The target is a DUF1476 domain-containing protein from Rhizobium.

Target sequence: MADFRDRKKAMEDQYFQDAERTLKLKSRHDRLLAKWIAGLIGRDDVAGYADEITDARFKGGGDAGVLSKALADLQAAGHSISEQDVAAKMREFMVEAAEQL

Starting binder sequence: SSSERFERYERLAARLVFRGFRLAEEAMNRGDSERAERILAEVQLVIDARRRAAERGDEEAVEAYLQALLRLRRVLRQR

All structures and binding effects described here are inferred by computation, not observed in experiments.

Round 1. The starting binder is the first template, the best design so far. How does it respond to V17I/Q44R?

Prediction: The variant is expected to be a weaker binder, and the template stays. Binder position 17, on helix 1, still rests against target Y15, and position 44, on helix 2, against target M11. These unchanged contacts do not explain the decline.

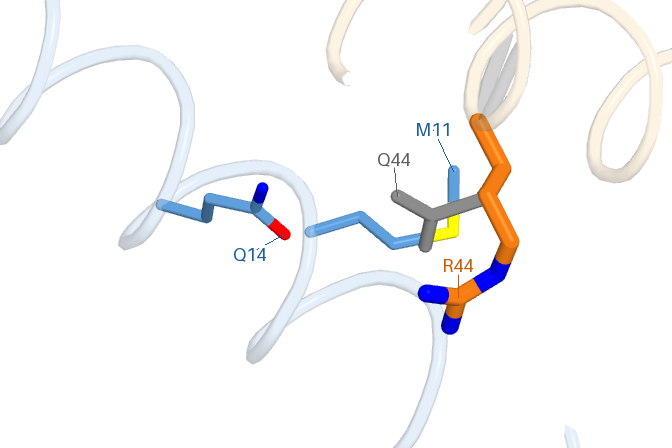
Q44R near target M11 and Q14, with the old side chain gray, the new one orange and target residues blue. These views use one predicted model apiece and draw its polar contacts as dashes; the text counts only contacts that most of the models share.

Round 2. What does F21L/I47M do to the template?

Prediction: Binding is about as likely as before, by the model, so neither mutation is kept. Leucine covers the same target residues as the F21 ring (K8, M11 and E12), and methionine retains the contacts of I47 with target M11, Q14 and Y15. Both are hydrophobic, which may let them fill the same roles.

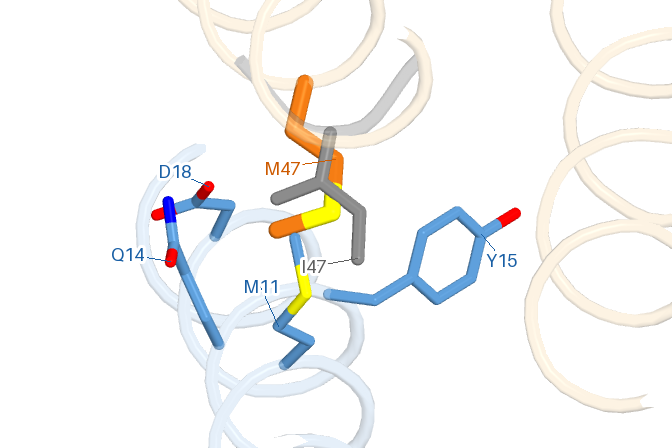
I47M beside target M11, Q14, Y15 and D18.

Round 3. How does the binder fare with A13K/F21E, both on helix 1?

Prediction: It is far less likely to bind, by the model, and is dropped. No reliable bound arrangement emerges. In the template, A13 only grazes target Y15, whereas F21 lies across target K8, M11 and E12. Glutamate would remove that nonpolar cover and bring a negative charge near E12, a plausible cause, although A13K may contribute.

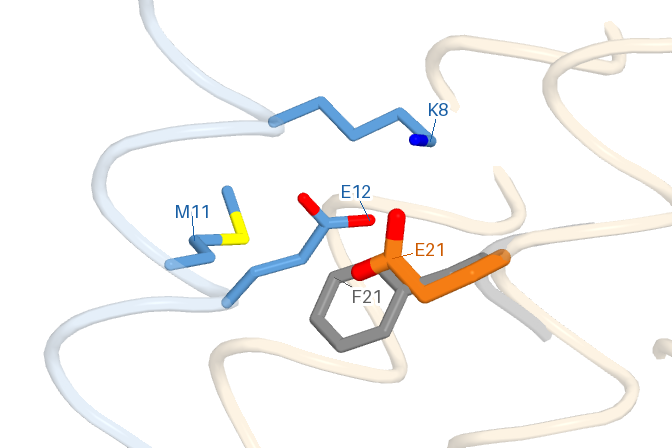
F21E laid onto the earlier design's pose, with target K8, M11 and E12.

Round 4. What follows from F18L/M28E on the same helix?

Prediction: A stronger binder is expected, and it becomes the template. Binder F18 has no consistent partner, but L18 reaches target F16, adding a hydrophobic contact. E28 lies against target F4 as methionine does, presumably through its carbon stem. The leucine contact is an appealing explanation, but the two mutations are not tested separately.

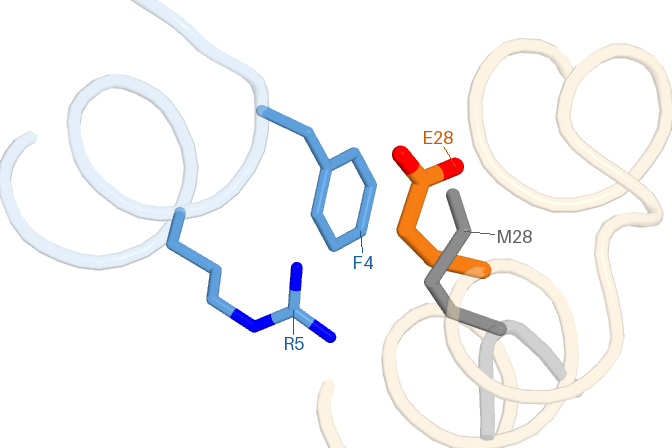
M28E next to target F4 and R5.

Round 5. What happens with E28M/L45R?

Prediction: Expected binding is about the same, and the template stands. Binder position 28 touches target F4 with either side chain, while position 45 on helix 2 has no lasting target contact before or after. This suggests that the charge at 28 is not essential.

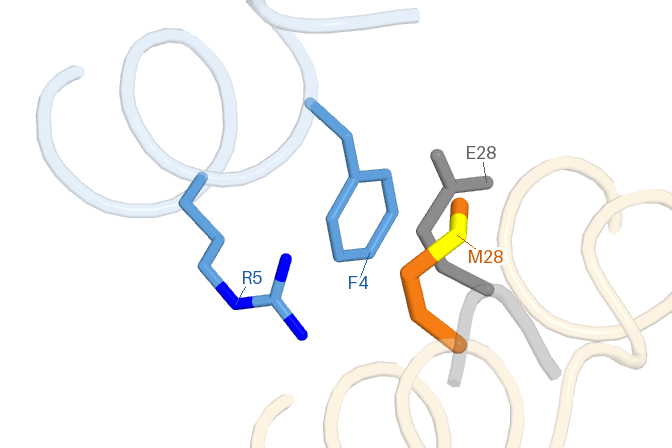
E28M with target F4 and R5.

Round 6. How do the adjacent methionines of A24M/E25M affect the binder?

Prediction: By the model, it is about equally likely to bind, and the pair is not kept. M24 extends the alanine's contact with target F4 to K8. M25 also lies against both, but gives up the salt bridges from E25 to target R5 and K8. Added nonpolar contact may offset the lost charge pairing.

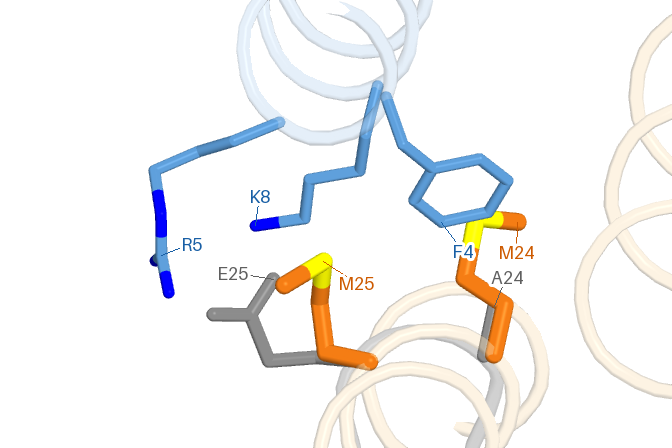
E25M and A24M near target F4, R5 and K8.

Round 7. What is the effect of F21L/R50K?

Prediction: This is expected to be a much weaker binder and is discarded. The model cannot place it reliably on the target. In the template, F21 covers target K8, M11 and E12, while R50 on helix 2 touches target A19 and hydrogen-bonds to T22. Since F21L is tolerated in round 2, in a different background, suspicion falls on lysine, which lacks arginine's reach and broad hydrogen-bonding tip.

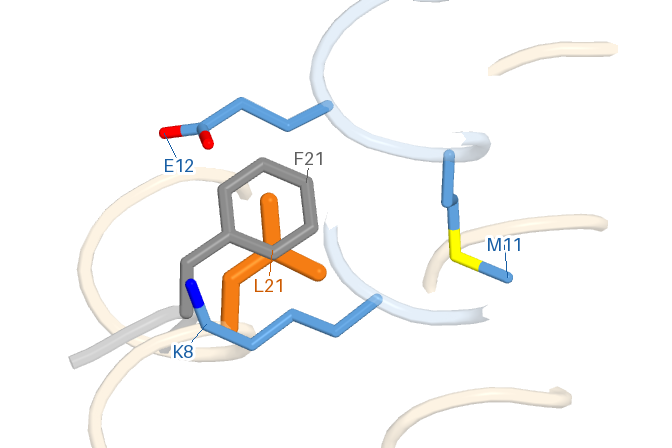
F21L with target K8, M11 and E12.

Round 8. Where does E28M/V62L leave the design?

Prediction: It is less likely to bind, by the model, so the template stays. Binder position 28 again keeps its contact with target F4, and position 62 on helix 3 has no stable target partner in either form. The contacts offer no explanation, though comparison with round 5 hints that V62L acts indirectly, perhaps through the binder's own packing.

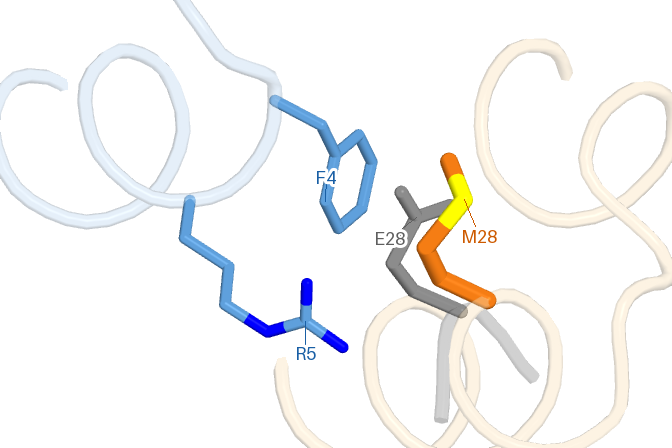
E28M beside target F4 and R5.

Round 9. How does E4L/L40E compare with the template?

Prediction: A far weaker binder is expected, and both mutations are dropped. Binder L40, on helix 2, nestles among target F4, K8 and M11. Glutamate loses the K8 contact and pairs with target R7, while binder E37 loses its own salt bridge to R7. The likely cost is a charge in a largely nonpolar patch. Binder L4 gains contact with target A64, but its separate effect is unknown.

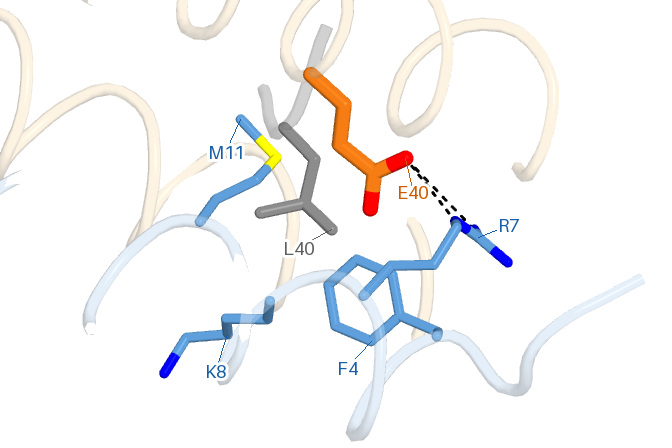
L40E among target F4, R7, K8 and M11.

Round 10. What comes of A24V/I47M?

Prediction: The model makes binding much less likely, and the template is retained. V24 touches target K8 as well as F4, but binder E25 and L40 stop packing against K8. M47 keeps target Q14 and Y15 yet loses M11, as does binder Q44. Because I47M preserves the M11 contact in round 2, the branched valine, or the combination, may be shifting the helices.

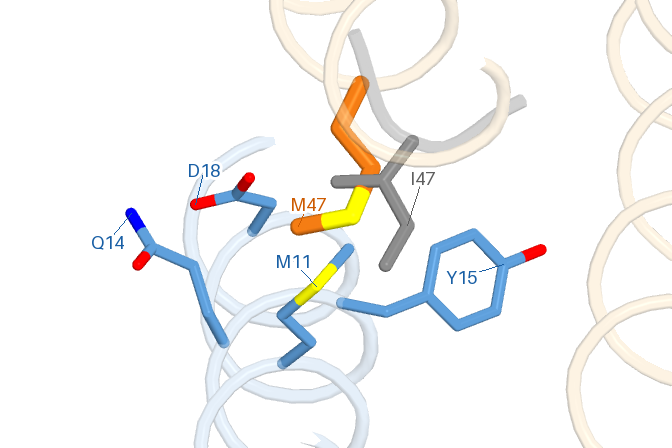
I47M with target M11, Q14, Y15 and D18.

Round 11. What if the binder carries L18A/F21H?

Prediction: It is expected to be a weaker binder and is set aside. Alanine no longer reaches target F16, and histidine keeps target K8 and E12 but loses M11. A shorter side chain and a more polar ring both plausibly reduce hydrophobic burial. A new salt bridge from binder E55 to target R21 comes with possible repulsion between R21 and binder R51.

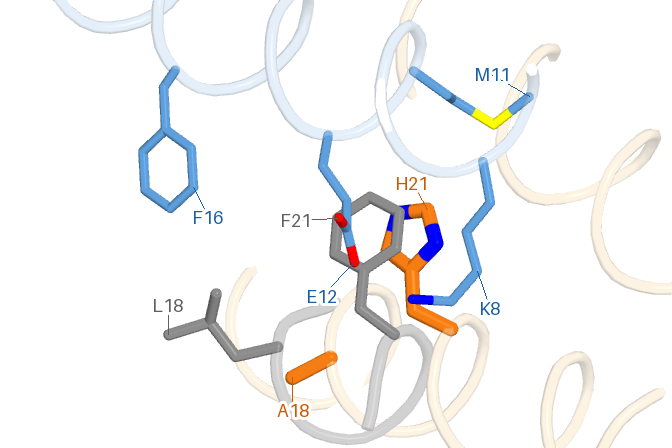
F21H and L18A near target K8, M11, E12 and F16.

Round 12. How does V17I/E25S turn out?

Prediction: No real change in binding is expected, and the template stays. I17 keeps the valine's contact with target Y15. Serine gives up the salt bridges to target R5 and K8 and only brushes F4 and K8, so those bridges again look dispensable. The tolerance of V17I here also points tentatively to Q44R as the liability in round 1.

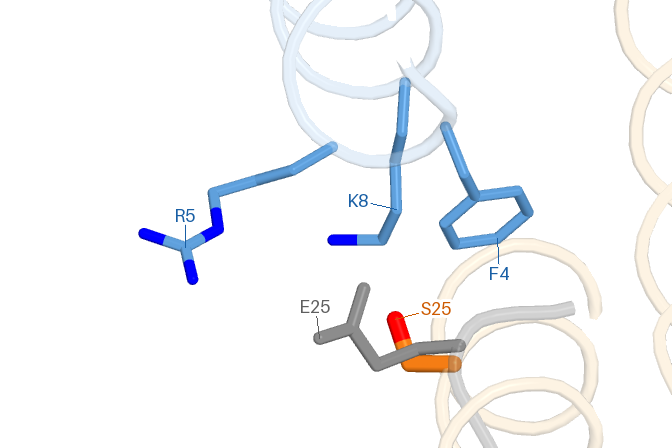
E25S beside target F4, R5 and K8.

Round 13. What does I47F/R50L on helix 2 bring?

Prediction: The variant is far less likely to bind, by the model, and is not kept. F47 touches target M11 and Y15 but loses Q14. L50 cannot make the arginine's hydrogen bond to target T22 and finds no steady partner. Binder R51 also loses its salt bridge to target D18, suggesting that this whole stretch of helix sits less well.

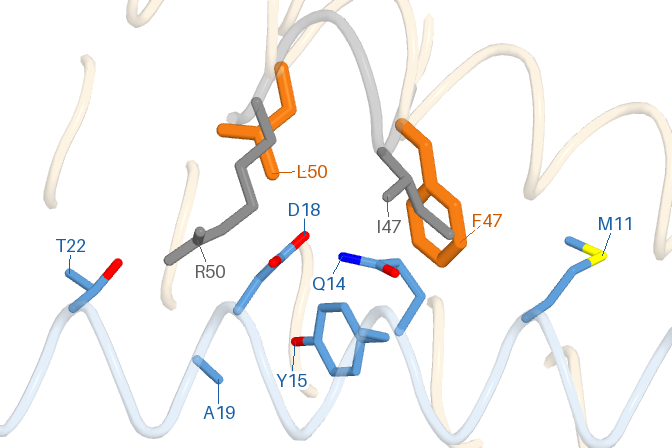
I47F and R50L with target M11, Q14, Y15, D18, A19 and T22.

Round 14. What does E7D/R19E on helix 1 bring?

Prediction: The variant is more likely to bind, by the model, and becomes the template. Binder E7 only skims the target loop at G61 and G62, whereas the shorter D7 hydrogen-bonds to the backbone of target D63. Binder S3 also bonds to D63. These bonds may outweigh the closeness of two negative charges. Position 19 has no steady target contact, but its charge reversal could contribute.

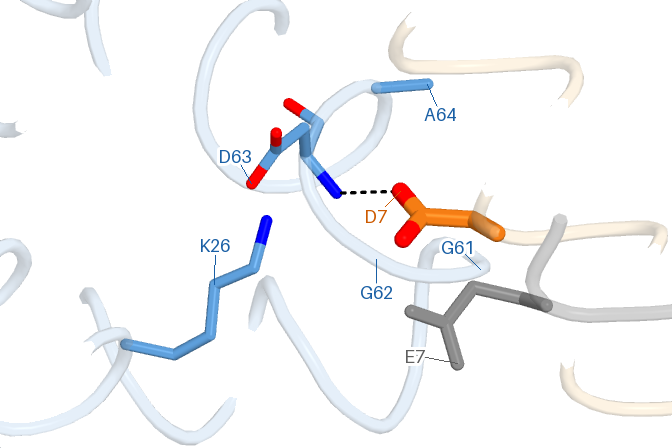
E7D near target K26, G61, G62, D63 and A64.

Round 15. How does the design respond to D7E/I47L?

Prediction: It is expected to be a much weaker binder, so D7 and I47 remain. E7 rests against target G62 and forfeits the backbone bond to D63. L47 keeps target Q14 and Y15 but loses M11, suggesting that shape matters even between side chains of equal size. Either loss, or both, could be responsible.

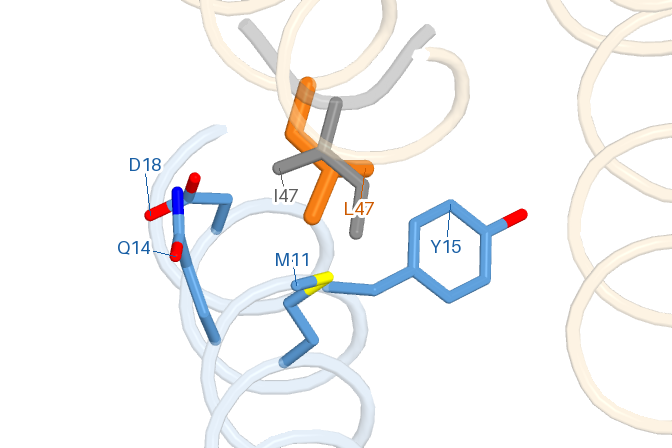
I47L beside target M11, Q14, Y15 and D18.

Round 16. What is the result of E28F/E37D?

Prediction: The modelled likelihood of binding stays about level, and the template is unchanged. F28 takes over the glutamate's contact with target F4, with no evident benefit from pairing two rings. D37, though shorter than E37, preserves the salt bridge to target R7, so either acid appears to serve.

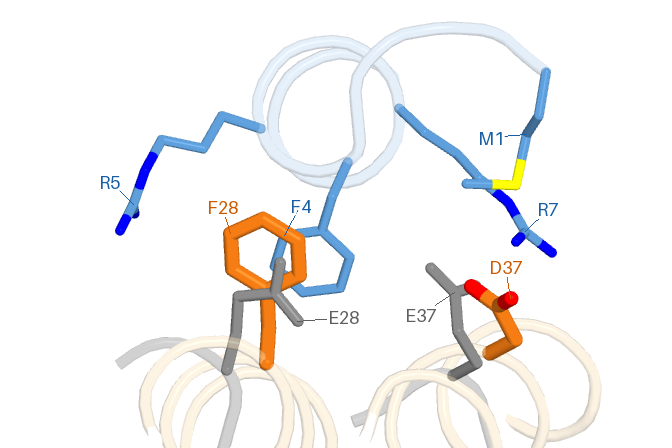
E37D and E28F with target M1, F4, R5 and R7.

Round 17. How does A13Y/R50N fare?

Prediction: A weaker binder is expected, and the pair is dropped. Tyrosine packs against target Y15, which alanine hardly reaches, but binder I47 loses its contact with that ring. Asparagine is polar yet apparently too short to replace the bond from R50 to target T22.

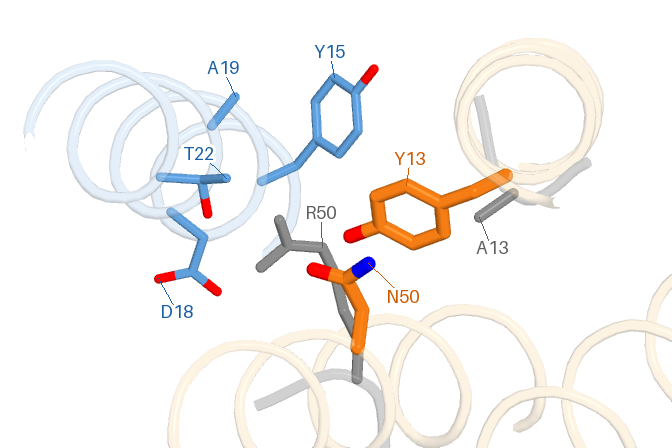
R50N and A13Y near target Y15, D18, A19 and T22.

Round 18. What happens with R52E/A54F on helix 2?

Prediction: This is expected to be a stronger binder, and both mutations enter the template. Binder A54 scarcely meets target T22, while F54 spreads across T22, L25 and M94, a largely hydrophobic surface suited to an aromatic ring. Position 52 has no stable target contact either way, so the new packing is the likelier cause, though it is not isolated.

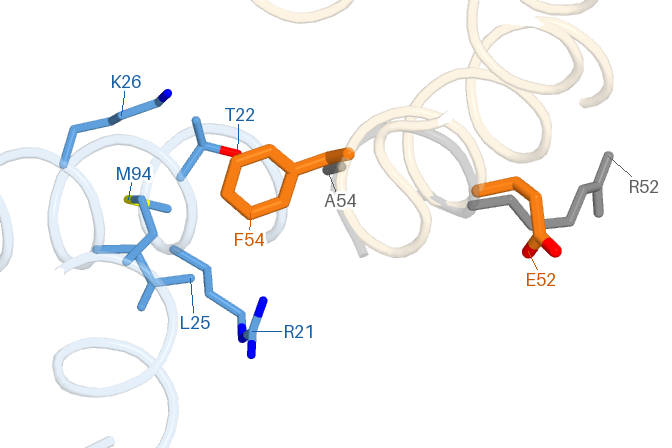
A54F and R52E with target R21, T22, L25, K26 and M94.

The best design overall carries E7D/F18L/R19E/M28E/R52E/A54F. It is expected to be a far stronger binder than the starting design, and its interface is modelled with confidence.

Final binder sequence: SSSERFDRYERLAARLVLEGFRLAEEAENRGDSERAERILAEVQLVIDARREAFERGDEEAVEAYLQALLRLRRVLRQR

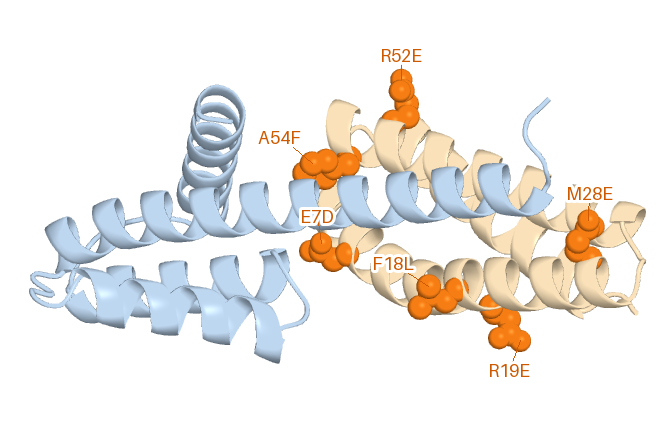
The whole final complex, with the target pale blue, the binder pale orange and side chains that differ from the start as orange spheres.

The predictions favor a binder that lays hydrophobic side chains along the target helix bearing F4, M11, Y15 and F16. Binder F21, L40 and I47 appear to form the core around target M11, with V17 against target Y15 and L18 against target F16. An aromatic ring at binder position 54 extends this surface to target T22, L25 and M94. The favored polar contacts are a long arginine at binder position 50 reaching target T22, a short aspartate at 7 bonding to the backbone of target D63, and an acid at 37 facing target R7. Binder positions 25 and 28 seem more permissive.

Because the mutations come in pairs, individual blame remains an inference. Still, the predictions argue against charged or polar residues at binder position 21, an acid at 40, and replacing R50 with lysine, leucine or asparagine. Position 47 also calls for care, since even hydrophobic replacements mostly accompany much weaker predicted binding, and the only tolerated variant keeps contact with target M11, Q14 and Y15 together.